# Substitutions in a minibinder against an alpha/beta hydrolase

The target was an alpha/beta hydrolase from the bacterial candidate phyla, possibly one domain of a larger protein. Its binding site consisted of a beta strand and the neighbouring helices and loops.

Target sequence: MKFVILHGTKATPEDNWFPWLAYELEKIDHQTIRPQLPTPEGQTPENWVRGIEEAVANVGGPDEETVFVAHSMSPLAVCLYLEKLNRKVRAAFFIAGFAKKVGKDEIKKLNAPFVAINPNWSKVRANCPDIICFIGDDDPYVPMEIAQDFANKCGAEELIIITNGGHLSATAGFTKFPQLLEKIKAKFNI

Starting binder, 66 residues: EEEEAFRGLIGGLRVVILVDRPISEEEMRRLYEEAKERARRDGVDDDDEEEIFRRFRRELRRALNR

Predicted structure:
Amino acid sequence: MKFVILHGTKATPEDNWFPWLAYELEKIDHQTIRPQLPTPEGQTPENWVRGIEEAVANVGGPDEETVFVAHSMSPLAVCLYLEKLNRKVRAAFFIAGFAKKVGKDEIKKLNAPFVAINPNWSKVRANCPDIICFIGDDDPYVPMEIAQDFANKCGAEELIIITNGGHLSATAGFTKFPQLLEKIKAKFNI
Amino acid sequence: EEEEAFRGLIGGLRVVILVDRPISEEEMRRLYEEAKERARRDGVDDDDEEEIFRRFRRELRRALNR
């Protein structure tokens, strides 16, 4: 399979658990790609969707072997990408995702253009019927109600709540994310 | 390491809670019933699954962080 691993606002592909997950999946003979999406400079829905399109094309997708793993603002950006497709992808894992305003100051401003767009959720679900969401019970930016709202909108099969998970980021101790890898392995029997 | 402390439907959404230490089914049930009873005393409808679940998660978190 081909795993497209996507960072969030003001992050890089080298942050958090992204390189660890890529290494673990490549160890079991799967492709990964970790594009740099423009942030904070040039952070727009159009630029991020284009970055996702390019990353997916570079691994020979979109197809039934294409899997998204997206953190923070990238889950909604993936939904904006998915609604435009005319075919199905394999699955998506959305980590601390949201479709409503969250955060404060510069982060809230950078995310505002994304959350102002309401995707065609029925197209999102049709093009990616297999979605699993993760949220930290104490996420300092994404309230549980907003995480549940996002999971409902994208048609997630499950919302997995990590007690004391924070933003599921390096700041919360997530430089590895074994619960995510275990769920991926179980989902695909790999 | 990680254990599944809860699995159920909340407003039609399948929800799973993972915890970083063991907690018994009996303790889980007790925490849930306490949250439900406290909600009832505050005038929350027994049908308000979201508010009862919010209170339950708070109690679970306190229990795990002691």

All structures, and every gain, loss or lack of change in binding described here, were computed rather than measured.

In the starting model, the binder's second strand paired with the target strand, with binder Arg14, Val16 and Leu18 forming backbone hydrogen bonds along target Leu159, Ile161 and Thr163. Binder Val15, Ile17 and Phe53 gathered around target Ile161, while the binder's second helix offered polar side chains to target Asp137, Asp138, Gln148 and Asn164.

Each design was made from, and compared with, the best design so far, called the reference. All substitutions were in the binder, and all residues numbered above 100 belong to the target.

1. Changing leucine 13 to tyrosine and isoleucine 17 to tyrosine was predicted to weaken binding greatly. On the second strand, Tyr13 kept the leucine's contacts with target Gln148, Ala151 and Leu159 and also reached Asn152. Tyr17 stayed against target Ile161 and added a hydrogen bond to Asp137. However, binder Arg61 lost its salt bridge to Asp138, and Asn65 its hydrogen bond to Asn164. The larger rings may have gained their contacts at the expense of the helix's fit.

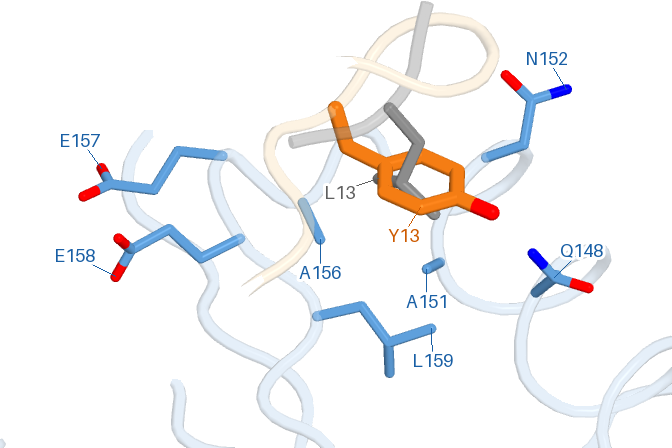
Leucine 13 to tyrosine, with the old side chain in gray, the new one in orange, and target residues including Gln148, Ala151, Asn152 and Leu159 in blue. Only one of the repeated predictions is pictured each time, with dashes for its possible hydrogen bonds; the text goes by what most predictions agree on, which may be fewer bonds.

2. Isoleucine 10 to phenylalanine, with arginine 61 to glutamine, sharply weakened predicted binding. Ile10, on the first strand, had grazed target Gln148, whereas Phe10 found no lasting partner. On the second helix, neutral Gln61 exchanged the arginine's packing and salt bridge with target Asp138 for a hydrogen bond to Asn164. Binder Leu13 also lost contact with Gln148, and Asn65 its bond to Asn164. Either substitution could have been responsible.

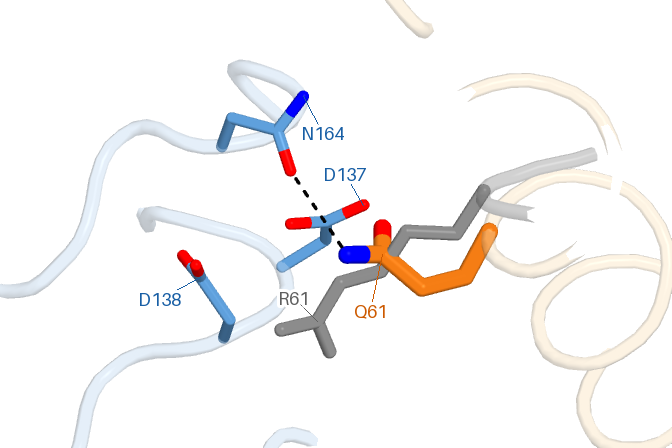
Arginine 61 to glutamine, with target Asp137, Asp138 and Asn164.

3. A design combining valine 15 to phenylalanine, valine 16 to phenylalanine and isoleucine 17 to leucine was predicted to bind far more weakly. Val15 and Ile17 had rested on target Ile161, and Val16 had paired with the target backbone. The new binder could not be placed reliably, so its contacts were unknown. Small beta-branched residues favor strands, and replacing a run of them, partly with bulky rings, may have disrupted the pairing.

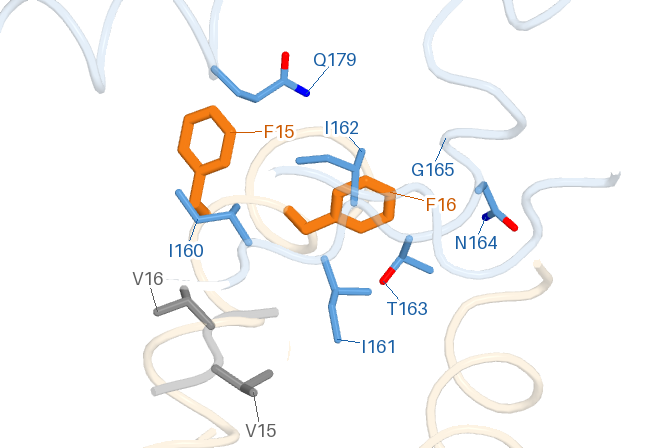
Valine 15 to phenylalanine and valine 16 to phenylalanine, laid onto the reference pose beside target Ile160, Ile161 and Ile162.

4. Glutamate 50 to isoleucine and arginine 61 to tyrosine together were predicted to weaken binding. Both lay on the second helix. Glu50 had formed a hydrogen bond to target Gln148, which the nonpolar isoleucine could only brush. Tyr61 gave up the arginine's interactions with target Asp138 and scarcely reached Asn164. Both changes thus removed a polar interaction from a polar part of the site.

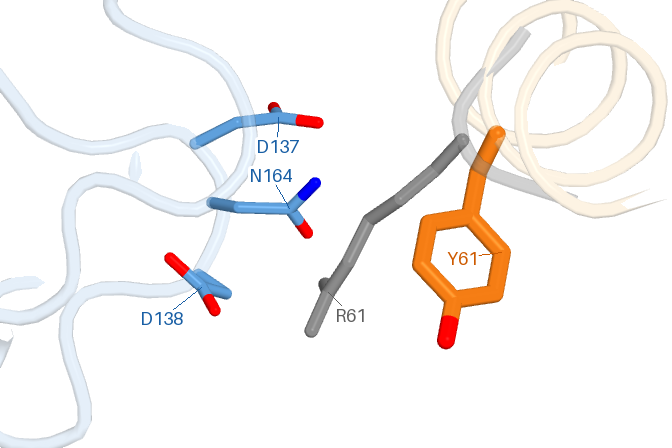
Arginine 61 to tyrosine, shown with target Asp137, Asp138 and Asn164.

5. Predicted binding weakened greatly with leucine 13 to serine, valine 15 to tryptophan and isoleucine 17 to leucine. No dependable model of the complex emerged. Serine was probably too small and polar to replace Leu13 against target Ala151 and Leu159, while tryptophan may have crowded target Ile161, where Val15 and Ile17 had fitted.

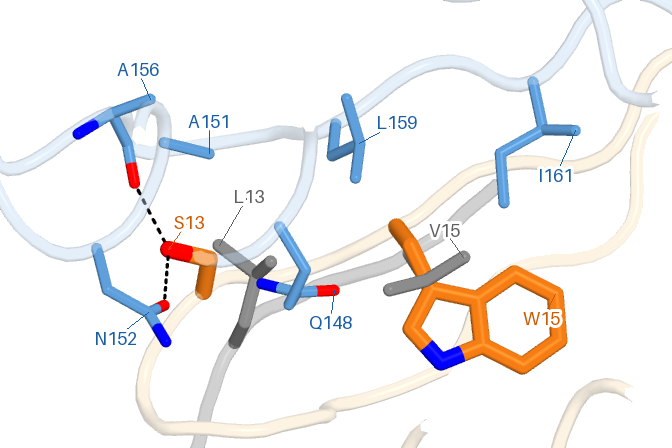
Leucine 13 to serine and valine 15 to tryptophan, near target Gln148, Ala151, Leu159 and Ile161.

6. Glutamate 2 to asparagine, with arginine 61 to lysine, left predicted binding essentially unchanged. In the N-terminal loop, Asn2 preserved the contact with target Gln179 and added a hydrogen bond to it. Lys61 remained positive but lost the salt bridge, only skimming target Asp137, Asp138 and Asn164. Binder Leu64 and Asn65 also lost their contacts with Thr163 and Asn164. The gain may have offset the losses, or these contacts may have mattered little. The starting binder remained the reference.

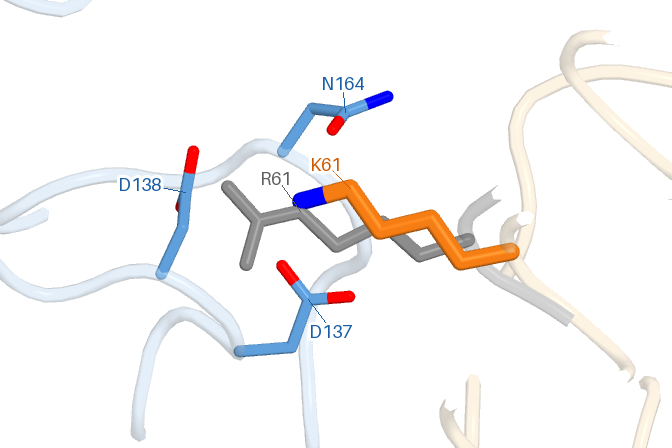
Arginine 61 to lysine, alongside target Asp137, Asp138 and Asn164.

7. Glutamate 2 to histidine, valine 16 to isoleucine and arginine 57 to lysine were predicted to weaken binding substantially. His2 added packing against target Ile162 and hydrogen bonds to Thr163 and Gln179. Ile16 maintained the strand pairing and newly touched target Glu158 and Ile160. On the second helix, Lys57 still lay against target Met144 but lacked the arginine's salt bridge to Asp137. Binder Arg61 lost its bridge to Asp138, and Leu13 its contact with Gln148. These losses may have outweighed the gains, showing that new contacts alone were a poor guide.

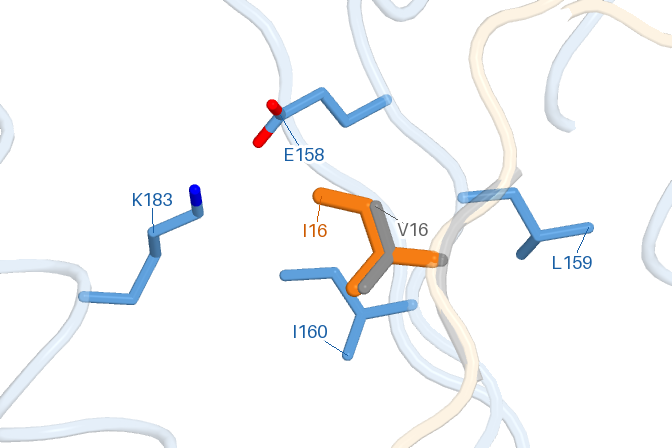
Valine 16 to isoleucine, with target Glu158, Leu159, Ile160 and Lys183.

8. With phenylalanine 53 to tyrosine and arginine 57 to glutamine, modelled binding became much weaker. Phe53 had reached from the second helix to target Ile161, while Arg57 had engaged target Met144 and Asp137. The new design's placement was uncertain. Plausible costs were a hydroxyl pushed into a nonpolar cluster and the loss of a positive charge beside an acidic loop.

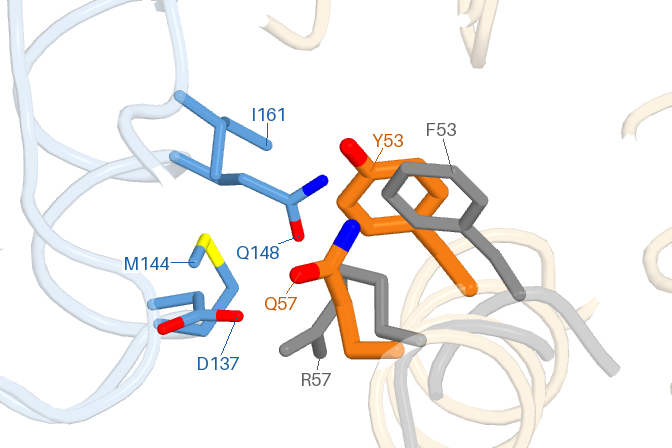
Phenylalanine 53 to tyrosine and arginine 57 to glutamine, with target Asp137, Met144, Gln148 and Ile161.

9. Changing arginine 14 to tyrosine and valine 16 to tyrosine was predicted to weaken binding severely. Both original residues had bonded to the target backbone, and Arg14 had also lain against target Glu158 and formed a salt bridge with Glu157. The model gave no trustworthy arrangement for the tyrosines. Since tyrosine can make the same backbone bonds, side-chain bulk or the lost charge was the likelier cause.

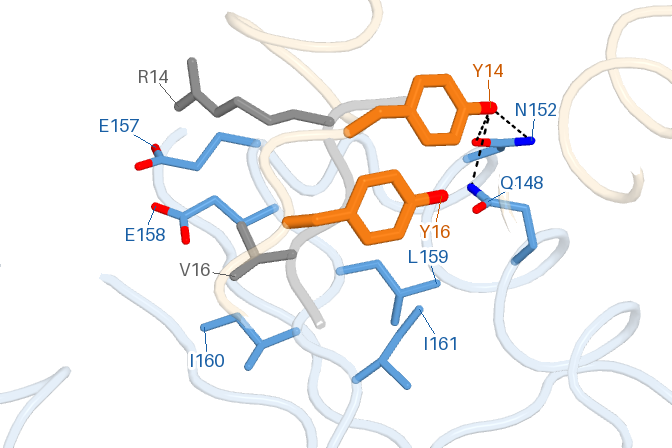
Arginine 14 to tyrosine and valine 16 to tyrosine, beside target Glu157, Glu158, Leu159 and Ile160.

10. Glutamate 3 to methionine, arginine 38 to glutamate and alanine 63 to valine were predicted to strengthen binding. These positions lay in the N-terminal loop, first helix and second helix, respectively, and none made a persistent target contact before or after. Binder Arg61 lost its salt bridge to Asp138, pairing with Asp137 in this model. The contacts did not explain the gain, although an effect on the binder's own fold was possible. This design became the reference, and all three substitutions were carried forward.

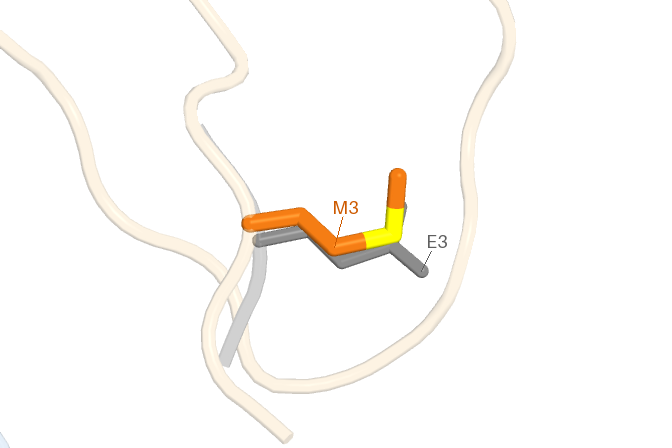
Glutamate 3 to methionine, with no target residue close enough to be drawn.

11. Combining leucine 13 to tyrosine, arginine 14 to leucine and phenylalanine 53 to tyrosine greatly weakened predicted binding. The original residues had covered target Gln148, Ala151, Glu158, Leu159 and Ile161, and the altered binder had no well-defined position. Tyrosine at 13 or 53, and removal of Arg14, had each appeared in an earlier design with a large predicted loss. This suggested a preference for the original side chains, though none had been changed alone.

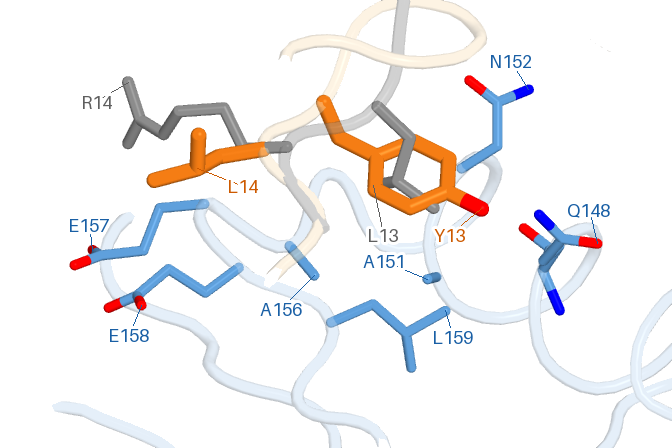
Leucine 13 to tyrosine and arginine 14 to leucine, near target Gln148, Ala151, Glu157, Glu158 and Leu159.

12. Valine 19 to glutamate, with arginine 61 to asparagine, was predicted to weaken binding by a wide margin. Val19, in the loop after the second strand, had lightly touched target Thr163, and Arg61 had formed a salt bridge with target Asp137. The new complex was too uncertain to assign contacts. Adding a negative charge while removing a positive one may have been unfavorable near the target's acidic loop.

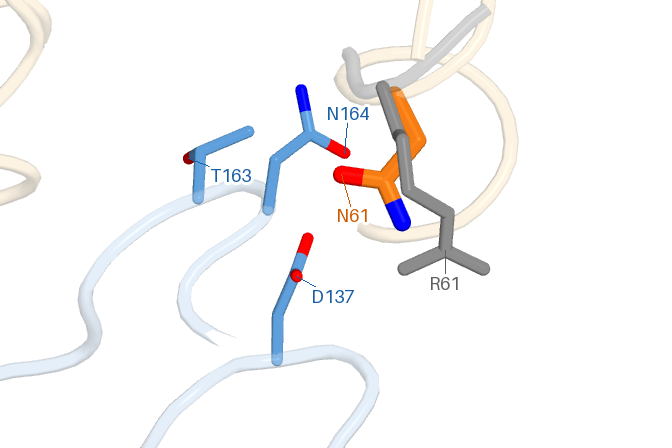
Arginine 61 to asparagine, laid onto the reference pose with target Asp137, Thr163 and Asn164.

13. With alanine 5 to proline and leucine 64 to glutamine, predicted binding strengthened. Pro5, like the alanine, sat in the N-terminal loop without a stable target contact. Gln64, near the end of the second helix, rested on target Thr163 as the leucine had. Binder Asp20 gained packing against Thr163 and a hydrogen bond to Asn164, while Glu2 left Gln179 and Arg7 lost its salt bridge to Glu158. Proline may have restricted the loop, or glutamine may have suited this polar edge. Both were retained in the new reference.

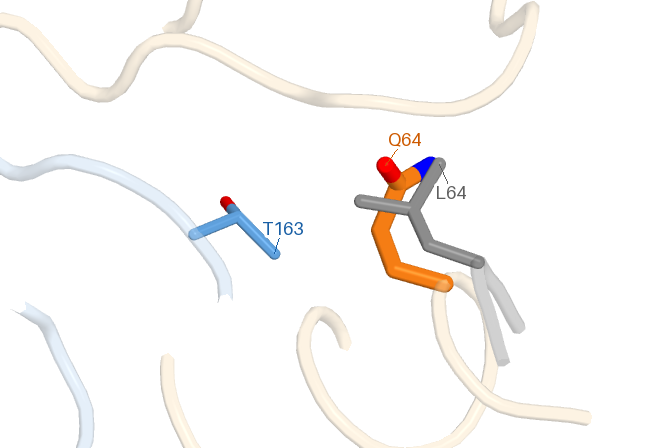
Leucine 64 to glutamine, beside target Thr163.

14. Lysine 36 to arginine, glutamate 50 to aspartate and glutamine 64 to leucine were predicted to weaken binding. Position 36, on the first helix, had no regular target partner in either form. Leu64 still touched target Thr163, while binder Asp20 switched from packing against that residue to hydrogen bonding with it. Asp50, one methylene shorter than glutamate, lost the hydrogen bond to target Gln148. That was a plausible cause, but it could not be separated from the other changes.

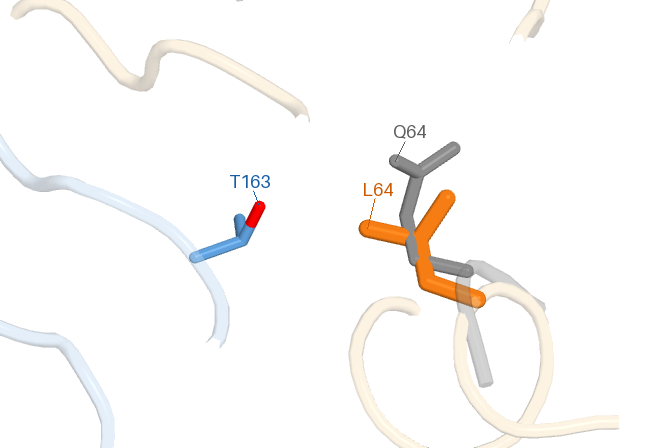
Glutamine 64 to leucine, beside target Thr163.

15. Pairing glutamate 4 to arginine with glutamate 50 to aspartate weakened predicted binding. Neither residue at loop position 4 engaged the target consistently. Asp50 again only grazed target Gln148, where Glu50 had formed a hydrogen bond. Together with designs 4 and 14, this suggested that position 50 needed both a polar tip and sufficient reach, although the charge reversal at position 4 may also have contributed.

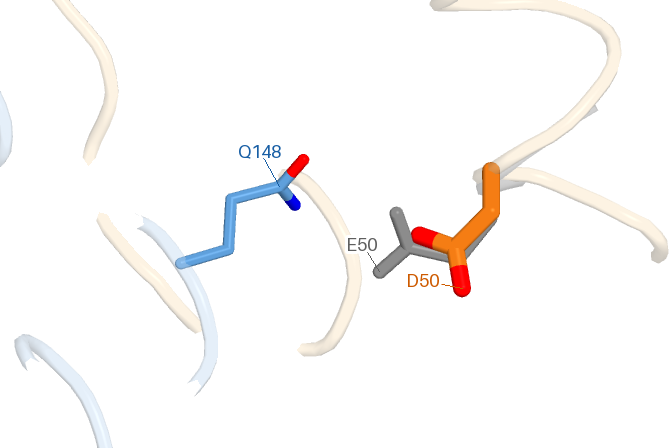
Glutamate 50 to aspartate, with target Gln148.

Design 13 was the best overall and was predicted to bind far more strongly than the starting binder, with a confidently modelled interface. It carried glutamate 3 to methionine, alanine 5 to proline, arginine 38 to glutamate, alanine 63 to valine and leucine 64 to glutamine.

Final sequence: EEMEPFRGLIGGLRVVILVDRPISEEEMRRLYEEAKEEARRDGVDDDDEEEIFRRFRRELRRVQNR

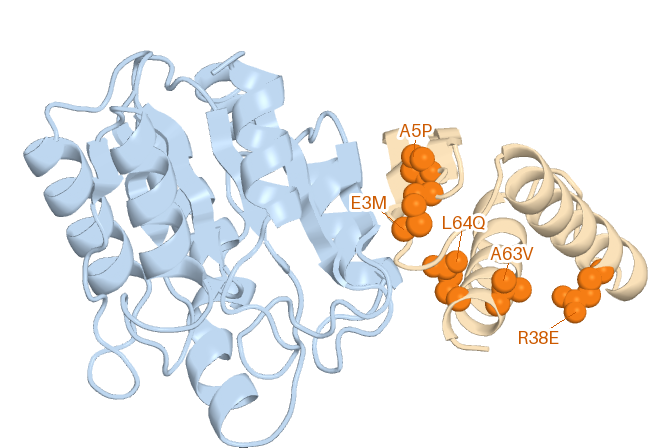
The whole final complex, with the target in pale blue, the binder in pale orange and the side chains that differ from the start as orange spheres.

For this target, the predictions favored a binder strand paired with the target backbone through positions 14, 16 and 18, and bearing mostly aliphatic side chains. Binder Leu13 covered target Ala151 and Leu159, and Leu18 covered Ile160 and Ile162. The compact Val15 and Ile17 joined the nonpolar ring of Phe53 around target Ile161, while Arg14 supplied a long, positive side chain beside target Glu158. Every design that altered this strand or Phe53 was predicted to bind much more weakly. Although these substitutions always came in groups, the pattern argued against aromatic bulk on the strand and against a hydroxyl at position 53.

Around that core, the predictions favored long polar side chains on the binder's second helix: glutamate at 50 to reach target Gln148, and arginines at 57 and 61 near target Met144, Asp137 and Asp138. Shorter or nonpolar residues at 50, replacements at 57 and uncharged residues at 61 all accompanied predicted losses, whereas lysine at 61 was tolerated in one combination. Binder Asp20, Gln64 and Asn65 formed a polar rim against target Thr163 and Asn164. The predicted gains came from designs that preserved the core and changed only the rim or positions outside the interface.